Biochemist: What is the starting design, and how does it sit?

Structural biologist: It is an antibody Fv against a Sphingomonas toxin.

Target: MRLELSREAQADLDDIRDYSVAQFGVPRAIAYLDAVEQAFRRVLDFPEIGAVRPELAGVRSLGCQQHRLFYTVDGETIRIVRILHKAMDVEQWL

Starting design: VH: QVQLQESGPGLVKPSETLSLTCAVSGHSIDYLYYWGWIRQPPGRGLEWIGSISQNGNAYTNPSLKSRATISVDTSKNQFSLKLNSVTAADTAVYYCARERKLTGHIDYWGQGTLVTVSS VL: DIQLTQSPSFLSASVGDRVTIICRASQGITIFLAWYQQKPGKAPKLLIYAIMVLQSGVPSRFSGSGSGTEFTLTISSLQPEDFATYYCQQGRGEPWTFGQGTKVEIK

Predicted starting complex, target first:
Amino acid sequence: MRLELSREAQADLDDIRDYSVAQFGVPRAIAYLDAVEQAFRRVLDFPEIGAVRPELAGVRSLGCQQHRLFYTVDGETIRIVRILHKAMDVEQWL
Amino acid sequence: QVQLQESGPGLVKPSETLSLTCAVSGHSIDYLYYWGWIRQPPGRGLEWIGSISQNGNAYTNPSLKSRATISVDTSKNQFSLKLNSVTAADTAVYYCARERKLTGHIDYWGQGTLVTVSS
Amino acid sequence: DIQLTQSPSFLSASVGDRVTIICRASQGITIFLAWYQQKPGKAPKLLIYAIMVLQSGVPSRFSGSGSGTEFTLTISSLQPEDFATYYCQQGRGEPWTFGQGTKVEIK
Repeated sequence: MRLELSREAQADLDDIRDYSVAQFGVPRAIAYLDAVEQAFRRVLDFPEIGAVRPELAGVRSLGCQQHRLFYTVDGETIRIVRILHKAMDVEQWL
Repeated sequence: QVQLQESGPGLVKPSETLSLTCAVSGHSIDYLYYWGWIRQPPGRGLEWIGSISQNGNAYTNPSLKSRATISVDTSKNQFSLKLNSVTAADTAVYYCARERKLTGHIDYWGQGTLVTVSS
Repeated sequence: DIQLTQSPSFLSASVGDRVTIICRASQGITIFLAWYQQKPGKAPKLLIYAIMVLQSGVPSRFSGSGSGTEFTLTISSLQPEDFATYYCQQGRGEPWTFGQGTKVEIK
């Protein structure tokens, strides 16, 4: 299995980093980002761990801290499509 | 557990192309890391050459005036450097590296390979 | 290009000394500052990233601080294995750049 990040997911990570540094400082922001990377590893190990999102064809989601990872599985490739705060409207941002 | 190993010729003639390959083990070339090359002339400091993402997006240092090309082969879990038209000034230890762009640092380095440019 | 200048370039110290190395950037680099240790004949080794986060396995006598354009690596009590060359590196903008290095030698 191989994992990819969309351009939008990469931007989501950059935003999470910047926000977390401003709100919580560097050490806590890094710990938060490490938890997101661990969630990527869990998806690699168990591609079906995330809940199926029937309203978003082929998309699964997995909660991580205050965010959700949205991803697809296509053959041997897992693609992280978005990483959105749990308070965000999925339909508006996907 | 991530290991990076440089390979390639240790001696290159002036005006020829320097060609190196980095073999990656313990991790796939497949997510938020970039894969880079850094060099160090004997007794001197470190110079970043460039990096590449898993999907082939590369940046090279403008100081090398487009002589450097970085490529990636995800099926072999390898990435490569070609440096054209070398001179004695290109004599250096060449390191391959794993780069974490999110925090702007290098967390794993290869052991380094000396490349000498000489007649 | 973002230039990094280290001071001092050379430092002579004794075991047990507190050592401080300064890295100055030509423009703000936010959190994108790392420190590396290099011993002769070896590859550099990551010590600190994001200004102050210790890499796993790095002794707690190493610490980082700073903000904006000025950053500091501190070794609280120098040990025999700490005699090496130290480099700062910025990853805010491409090309990534390194300081010229600080060689720490035994007095």

Numbering runs sequentially along each chain. Binder residues carry VH or VL, and the rest are the target's. All structures, gains, losses and ties here are computational estimates, not measurements.

VH Tyr31 and VH Leu32 cover Phe40, the tyrosine also reaching Leu3 on a strand. VH Gln54 hydrogen-bonds to Arg2, VH Arg100 pairs with Asp34 and Glu37, and VH Leu102 lies against Leu13, Arg17 and Leu33. VL meets the helical surface from Arg17 to Ile30.

Biochemist: What does the first trial, VH Ile29Ser in CDR-H1, do?

Structural biologist: It is predicted to be tolerated, without gain, and is dropped. Isoleucine has no lasting target contact, and serine only grazes Arg41 and Leu44.

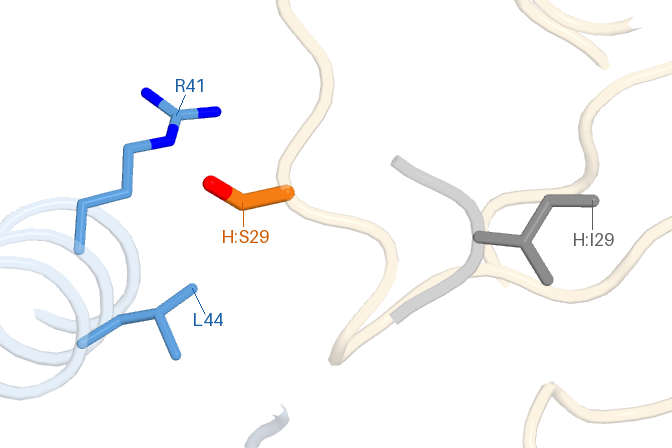
VH Ile29Ser near Arg41 and Leu44, with the old side chain gray, the new one orange and target residues blue. The close-ups each come from a single predicted structure, whose polar contacts are dashed; only those that persist from model to model count as bonds in the text.

Biochemist: And VL Thr30Gly, in CDR-L1?

Structural biologist: It comes out ahead in the prediction and becomes the running best. Neither residue holds a target contact, so the interface offers no explanation. Glycine might let the loop settle more easily.

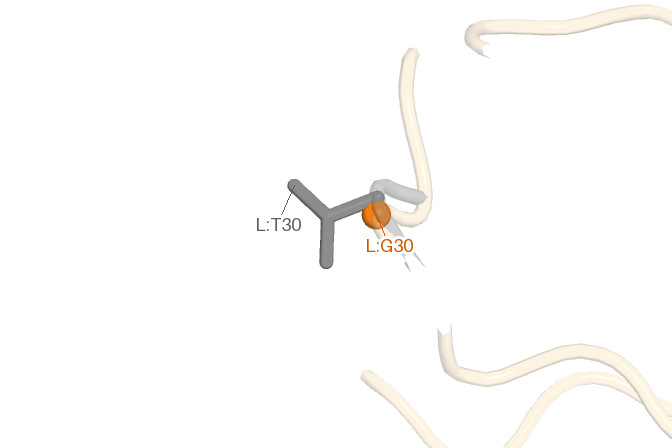
VL Thr30Gly, with no target residue close enough to draw.

Biochemist: What about VH Tyr31Leu/Leu32Asn/Thr103Leu, across CDR-H1 and CDR-H3?

Structural biologist: The set is predicted to destabilize the complex greatly and is discarded. VH Leu31 trades Leu5 for Leu44, while polar VH Asn32 gives up Phe40. VH Leu103 gains packing on Ile30 and Leu33, but the pose shifts and VH Tyr33 loses its hydrogen bond to Glu37. Poorer cover of Phe40 may contribute, though no change is isolated.

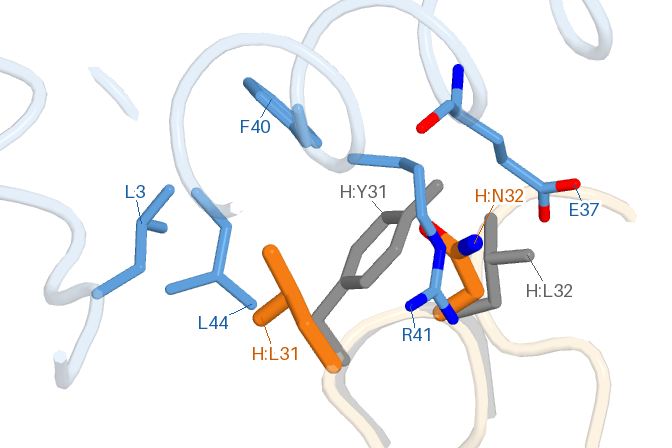
VH Tyr31Leu/Leu32Asn with Leu3, Glu37, Phe40, Arg41 and Leu44, the old binder overlaid on the new pose.

Biochemist: How does VH Ile29Phe/Tyr31Gln with VL Phe32Val, in CDR-L1, fare?

Structural biologist: It is far inferior by the score and is dropped. No reliable pose emerges, so the new contacts are unknown. It removes the rings that lay on Leu3, Leu5 and Phe40 and on Arg17, and either loss could matter.

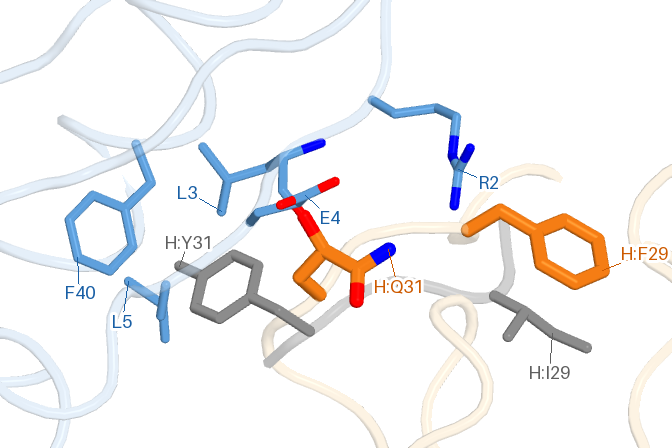
VH Ile29Phe/Tyr31Gln with Arg2, Leu3, Glu4, Leu5 and Phe40.

Biochemist: And VH Tyr31Ile/Leu32Val/Arg100Lys?

Structural biologist: It comes out about level in the prediction, so the running best stays. VH Ile31 meets Leu3 and Glu4, VH Val32 keeps Phe40, and VH Lys100, in CDR-H3, pairs with Glu37 but not Asp34. Preserved hydrophobicity and charge, plus a new salt bridge from VH Asp30 to Arg41, may offset the lost contacts.

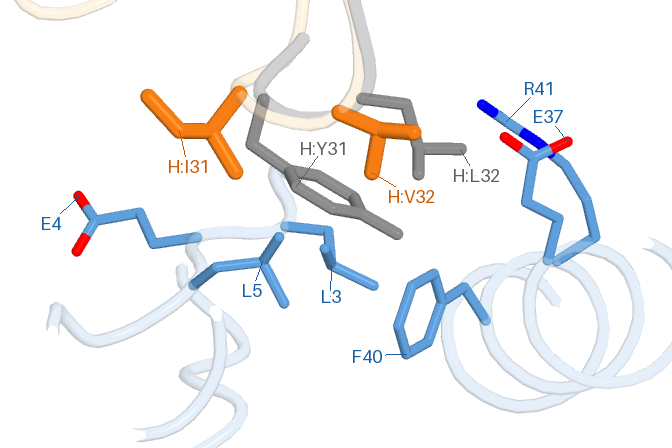
VH Tyr31Ile/Leu32Val with Leu3, Glu4, Leu5, Glu37 and Phe40.

Biochemist: What does VH Leu32Ile do alone?

Structural biologist: It is predicted to be tolerated, with no advantage, and is not kept. Isoleucine retains Glu37 and Phe40 and adds Leu5, apparently doing much the same hydrophobic job.

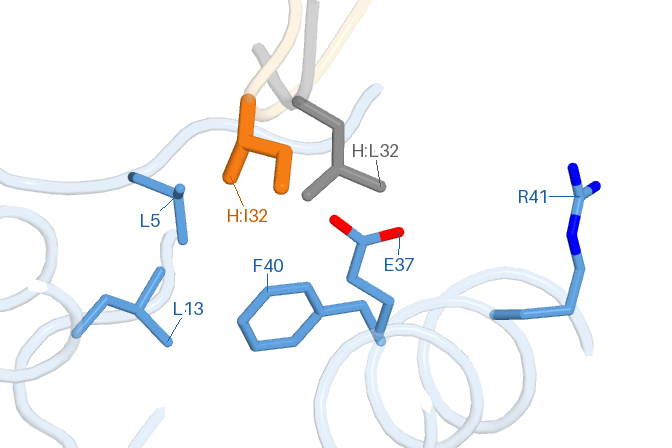
VH Leu32Ile with Leu5, Glu37 and Phe40.

Biochemist: What happens with VL Met52Asn, in CDR-L2?

Structural biologist: It is predicted to diminish binding sharply and is dropped. Methionine rests on Val26 and Pro27, which asparagine only brushes, and VL Val53 loses Ile30. A short polar amide probably covers this nonpolar patch poorly.

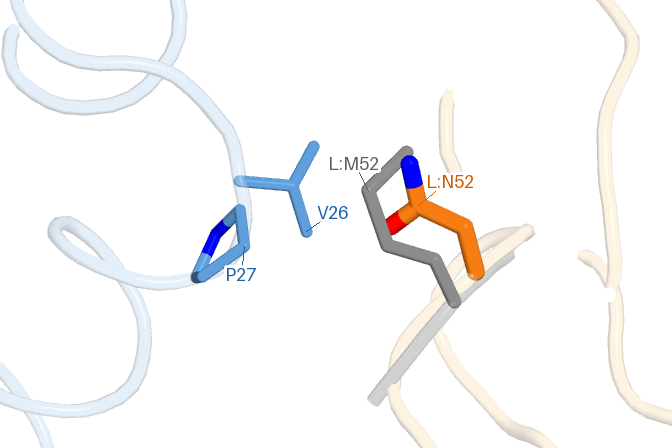
VL Met52Asn with Val26 and Pro27.

Biochemist: And VL Gly93Ser, in CDR-L3?

Structural biologist: The prediction is essentially unchanged, and glycine stays. Neither residue engages the target steadily.

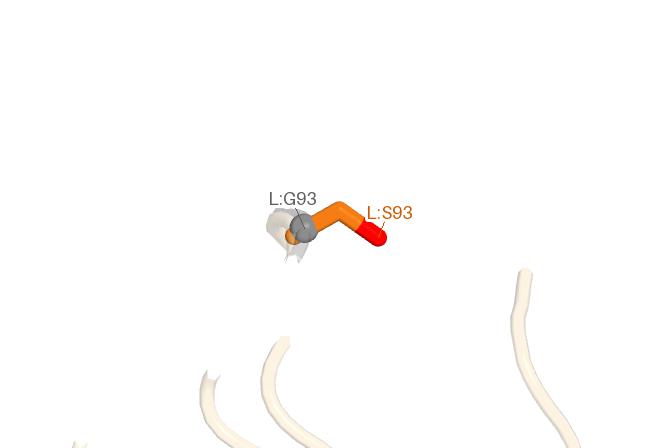
VL Gly93Ser, with no target residue within drawing range.

Biochemist: How about VH Leu32Tyr/Gln54Asn/Leu102Asp, touching every VH CDR?

Structural biologist: The combination is predicted to be severely damaging and is set aside. VH Tyr32 keeps Glu37 but loses Phe40. VH Asn54 lacks the hydrogen bond that glutamine makes to the Leu3 backbone in the running best. VH Asp102 scarcely reaches Arg17 and Leu33, and VH Arg100 loses Glu37. A carboxylate probably suits leucine's hydrophobic site badly, but the changes cannot be separated.

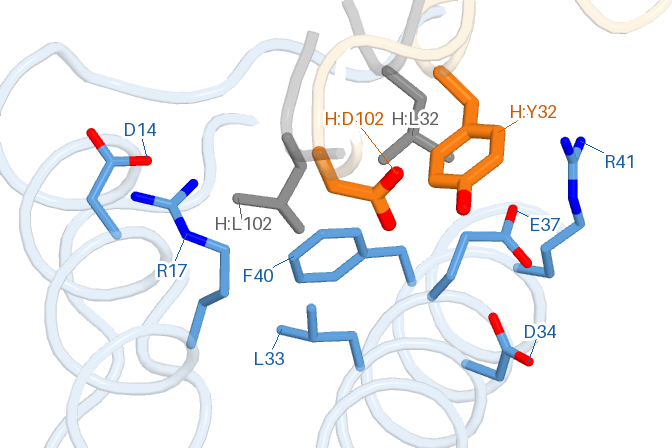
VH Leu32Tyr/Leu102Asp with Arg17, Leu33, Asp34, Glu37 and Phe40.

Biochemist: What about VH Arg100Ser?

Structural biologist: It comes out behind in the prediction, so arginine stays. The salt bridges to Asp34 and Glu37 vanish, and VH Leu102 loses its packing on Arg17 and Leu33. A long cation seems both to match the acids and to steady the loop.

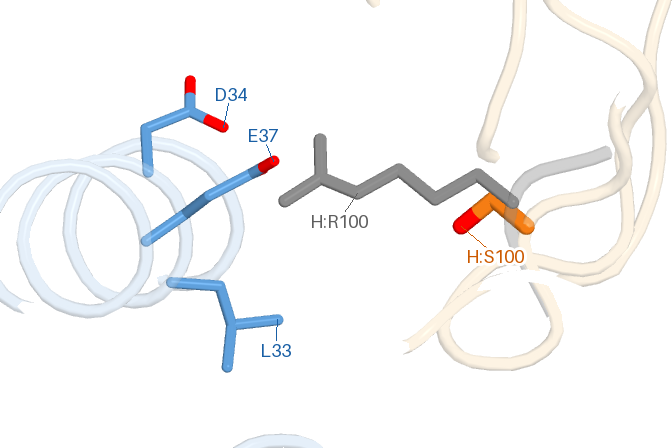
VH Arg100Ser with Leu33, Asp34 and Glu37.

Biochemist: And VL Phe32Asp?

Structural biologist: It is predicted to destabilize the complex substantially and is dropped. The ring lies against Arg17, whereas aspartate finds no stable partner despite its opposite charge. VH Leu102 also slips off Leu13 and Arg17, suggesting that the ring supports neighbouring packing.

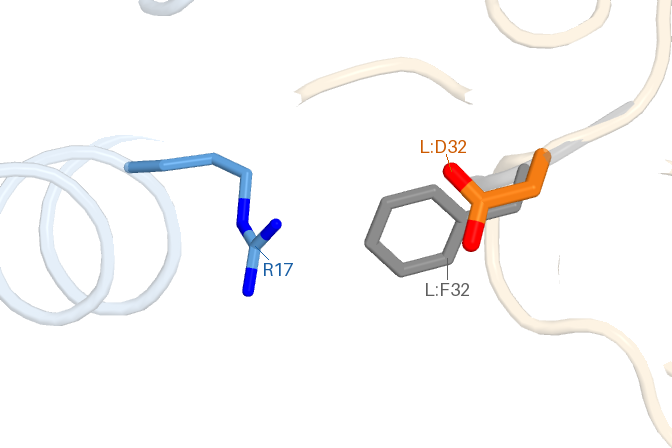
VL Phe32Asp with Arg17.

Biochemist: What does VH Tyr31Trp/Leu32Phe/Gln54Asp do?

Structural biologist: It is predicted to boost binding and becomes the running best. VH Trp31 keeps Leu3, Leu5 and Phe40, while VH Phe32 extends beyond Glu37 and Phe40 to Leu3, Arg41 and Leu44. VH Asp30 pairs with Arg41. However, VH Asp54 leaves the target, VH Leu102 loses Leu13, and hydrogen bonds from VH Tyr33 to Glu37 and the VH Leu102 backbone to Arg17 disappear. Broader aromatic cover may outweigh those losses, though only the set can be credited.

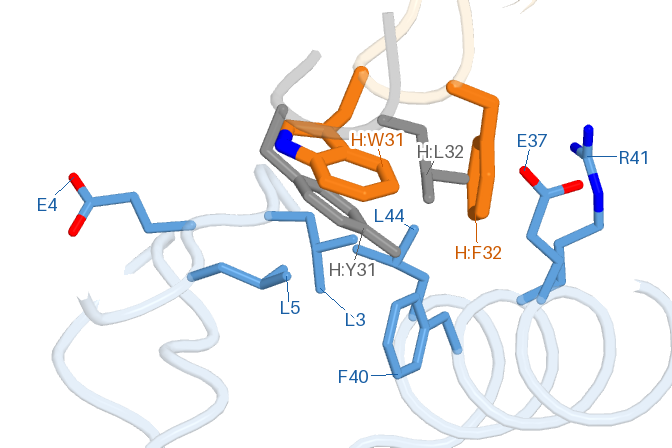
VH Tyr31Trp/Leu32Phe with Leu3, Leu5, Glu37, Phe40, Arg41 and Leu44.

Biochemist: How does VH Arg100Asn with VL Tyr49His/Ala50Val fare?

Structural biologist: It falls far behind in the prediction, without a dependable pose, and is dropped. The partner of Asp34 and Glu37 is gone. Framework VL Tyr49 only skims Ile30, but VL Ala50, in CDR-L2, sits against it, so valine might crowd it. The cause remains uncertain.

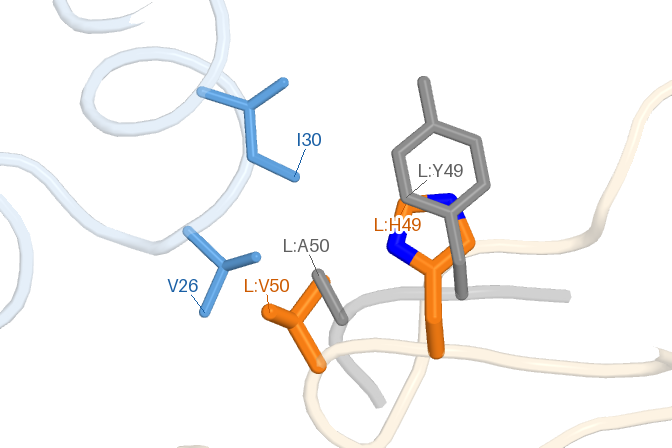
VL Tyr49His/Ala50Val with Val26 and Ile30.

Biochemist: And VH Phe32Tyr/Leu102Ile with VL Phe32Tyr?

Structural biologist: These are predicted to be highly damaging together and are not kept. No trustworthy pose shows why. They add hydroxyls to the rings at Phe40 and Arg17 and move a branch beside Leu33, so close-fitting sites may be sensitive even to conservative changes.

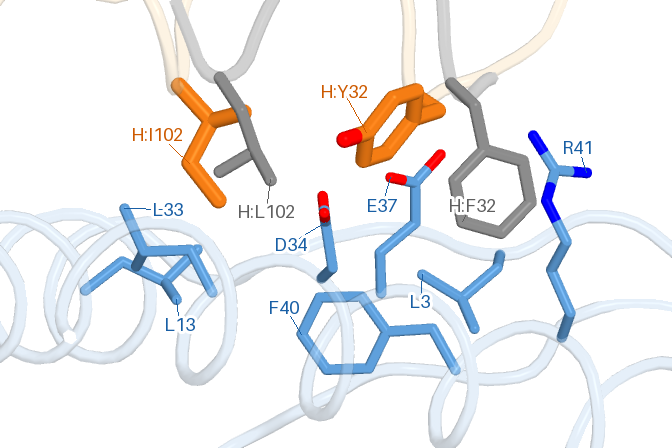
VH Phe32Tyr/Leu102Ile with Leu3, Leu33, Glu37, Phe40 and Arg41.

Biochemist: What about VL Ile31Phe, in CDR-L1?

Structural biologist: It is about equal by the score, so isoleucine stays. Phenylalanine keeps Arg17 and Val21 and adds Val26, Ile30 and Leu33, while VH Leu102 regains Leu13. The contacts do not explain why this wider reach earns nothing.

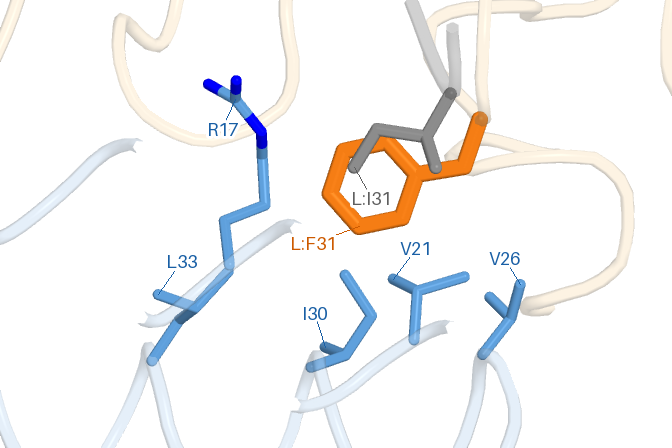
VL Ile31Phe with Arg17, Val21, Val26, Ile30 and Leu33.

Biochemist: And VH Trp35Tyr, in CDR-H1?

Structural biologist: It is predicted to be advantageous and becomes the running best. Neither ring has a persistent target contact. The smaller one might improve packing within the antibody, but that is conjecture.

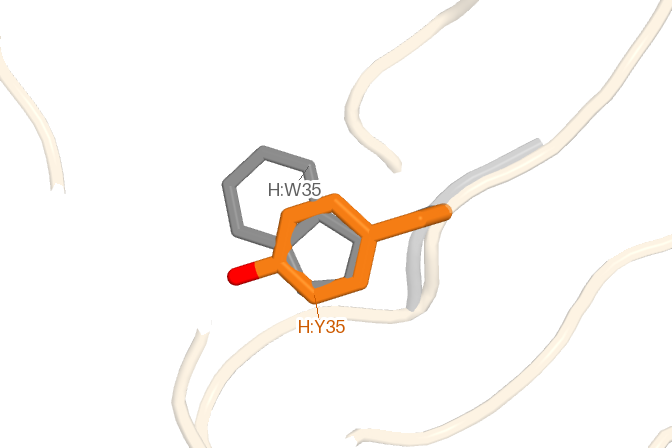
VH Trp35Tyr, with no target residue near enough to draw.

Biochemist: What does VL Phe32Asp do on this background?

Structural biologist: It is inferior by the score, though less severely than before, and is dropped. Aspartate now forms a salt bridge with Arg17, and the VH Leu102 backbone regains its hydrogen bond there. Even so, charge pairing apparently cannot replace the ring's packing.

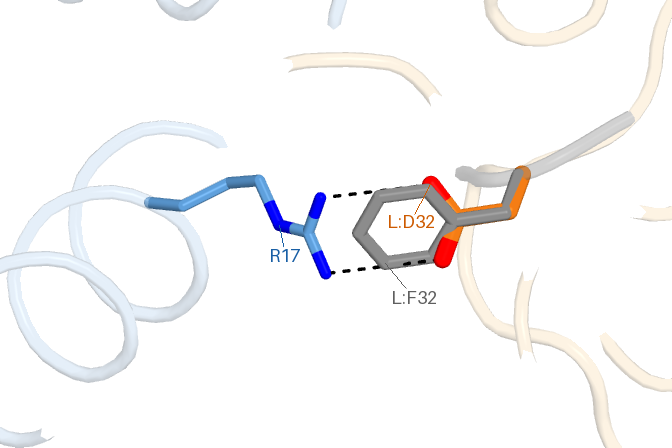
VL Phe32Asp with Arg17.

Biochemist: Which design is best overall?

Structural biologist: The one carrying VH Tyr31Trp/Leu32Phe/Trp35Tyr/Gln54Asp and VL Thr30Gly. It comes out far ahead of the start in the prediction, with a confidently modelled interface, although VL Arg92 lies near the like-charged Arg17.

Final design: VH: QVQLQESGPGLVKPSETLSLTCAVSGHSIDWFYYYGWIRQPPGRGLEWIGSISDNGNAYTNPSLKSRATISVDTSKNQFSLKLNSVTAADTAVYYCARERKLTGHIDYWGQGTLVTVSS VL: DIQLTQSPSFLSASVGDRVTIICRASQGIGIFLAWYQQKPGKAPKLLIYAIMVLQSGVPSRFSGSGSGTEFTLTISSLQPEDFATYYCQQGRGEPWTFGQGTKVEIK

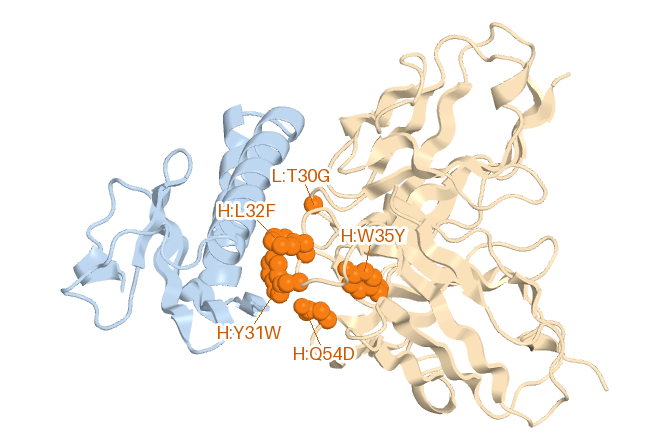
The final complex, with the target pale blue, the binder pale orange and side chains that differ from the start as orange spheres.

Biochemist: So what does this target want from a binder?

Structural biologist: The predictions favor hydrophobic side chains at VH positions 31 and 32, over Leu3, Leu5, Phe40 and Leu44, with tryptophan and phenylalanine in the best design. They favor a long cation at VH 100 facing Asp34 and Glu37, phenylalanine at VL 32 against Arg17, and methionine at VL 52 over Val26 and Pro27. VH Leu102 on Leu33, VL Ala50 on Ile30, VL Ile31 on Val21 and VH Asp30 paired with Arg41 complete the interface, though their individual worth is unresolved. Away from the target, glycine at VL 30 and tyrosine at VH 35 are preferred.

The predictions argue against short polar or acidic replacements at VH 100, VL 32 and VL 52. Polar residues at VH 31, 32 and 102 also look risky, but appear only in combinations. Extra contacts, even a salt bridge, need not bring a predicted gain.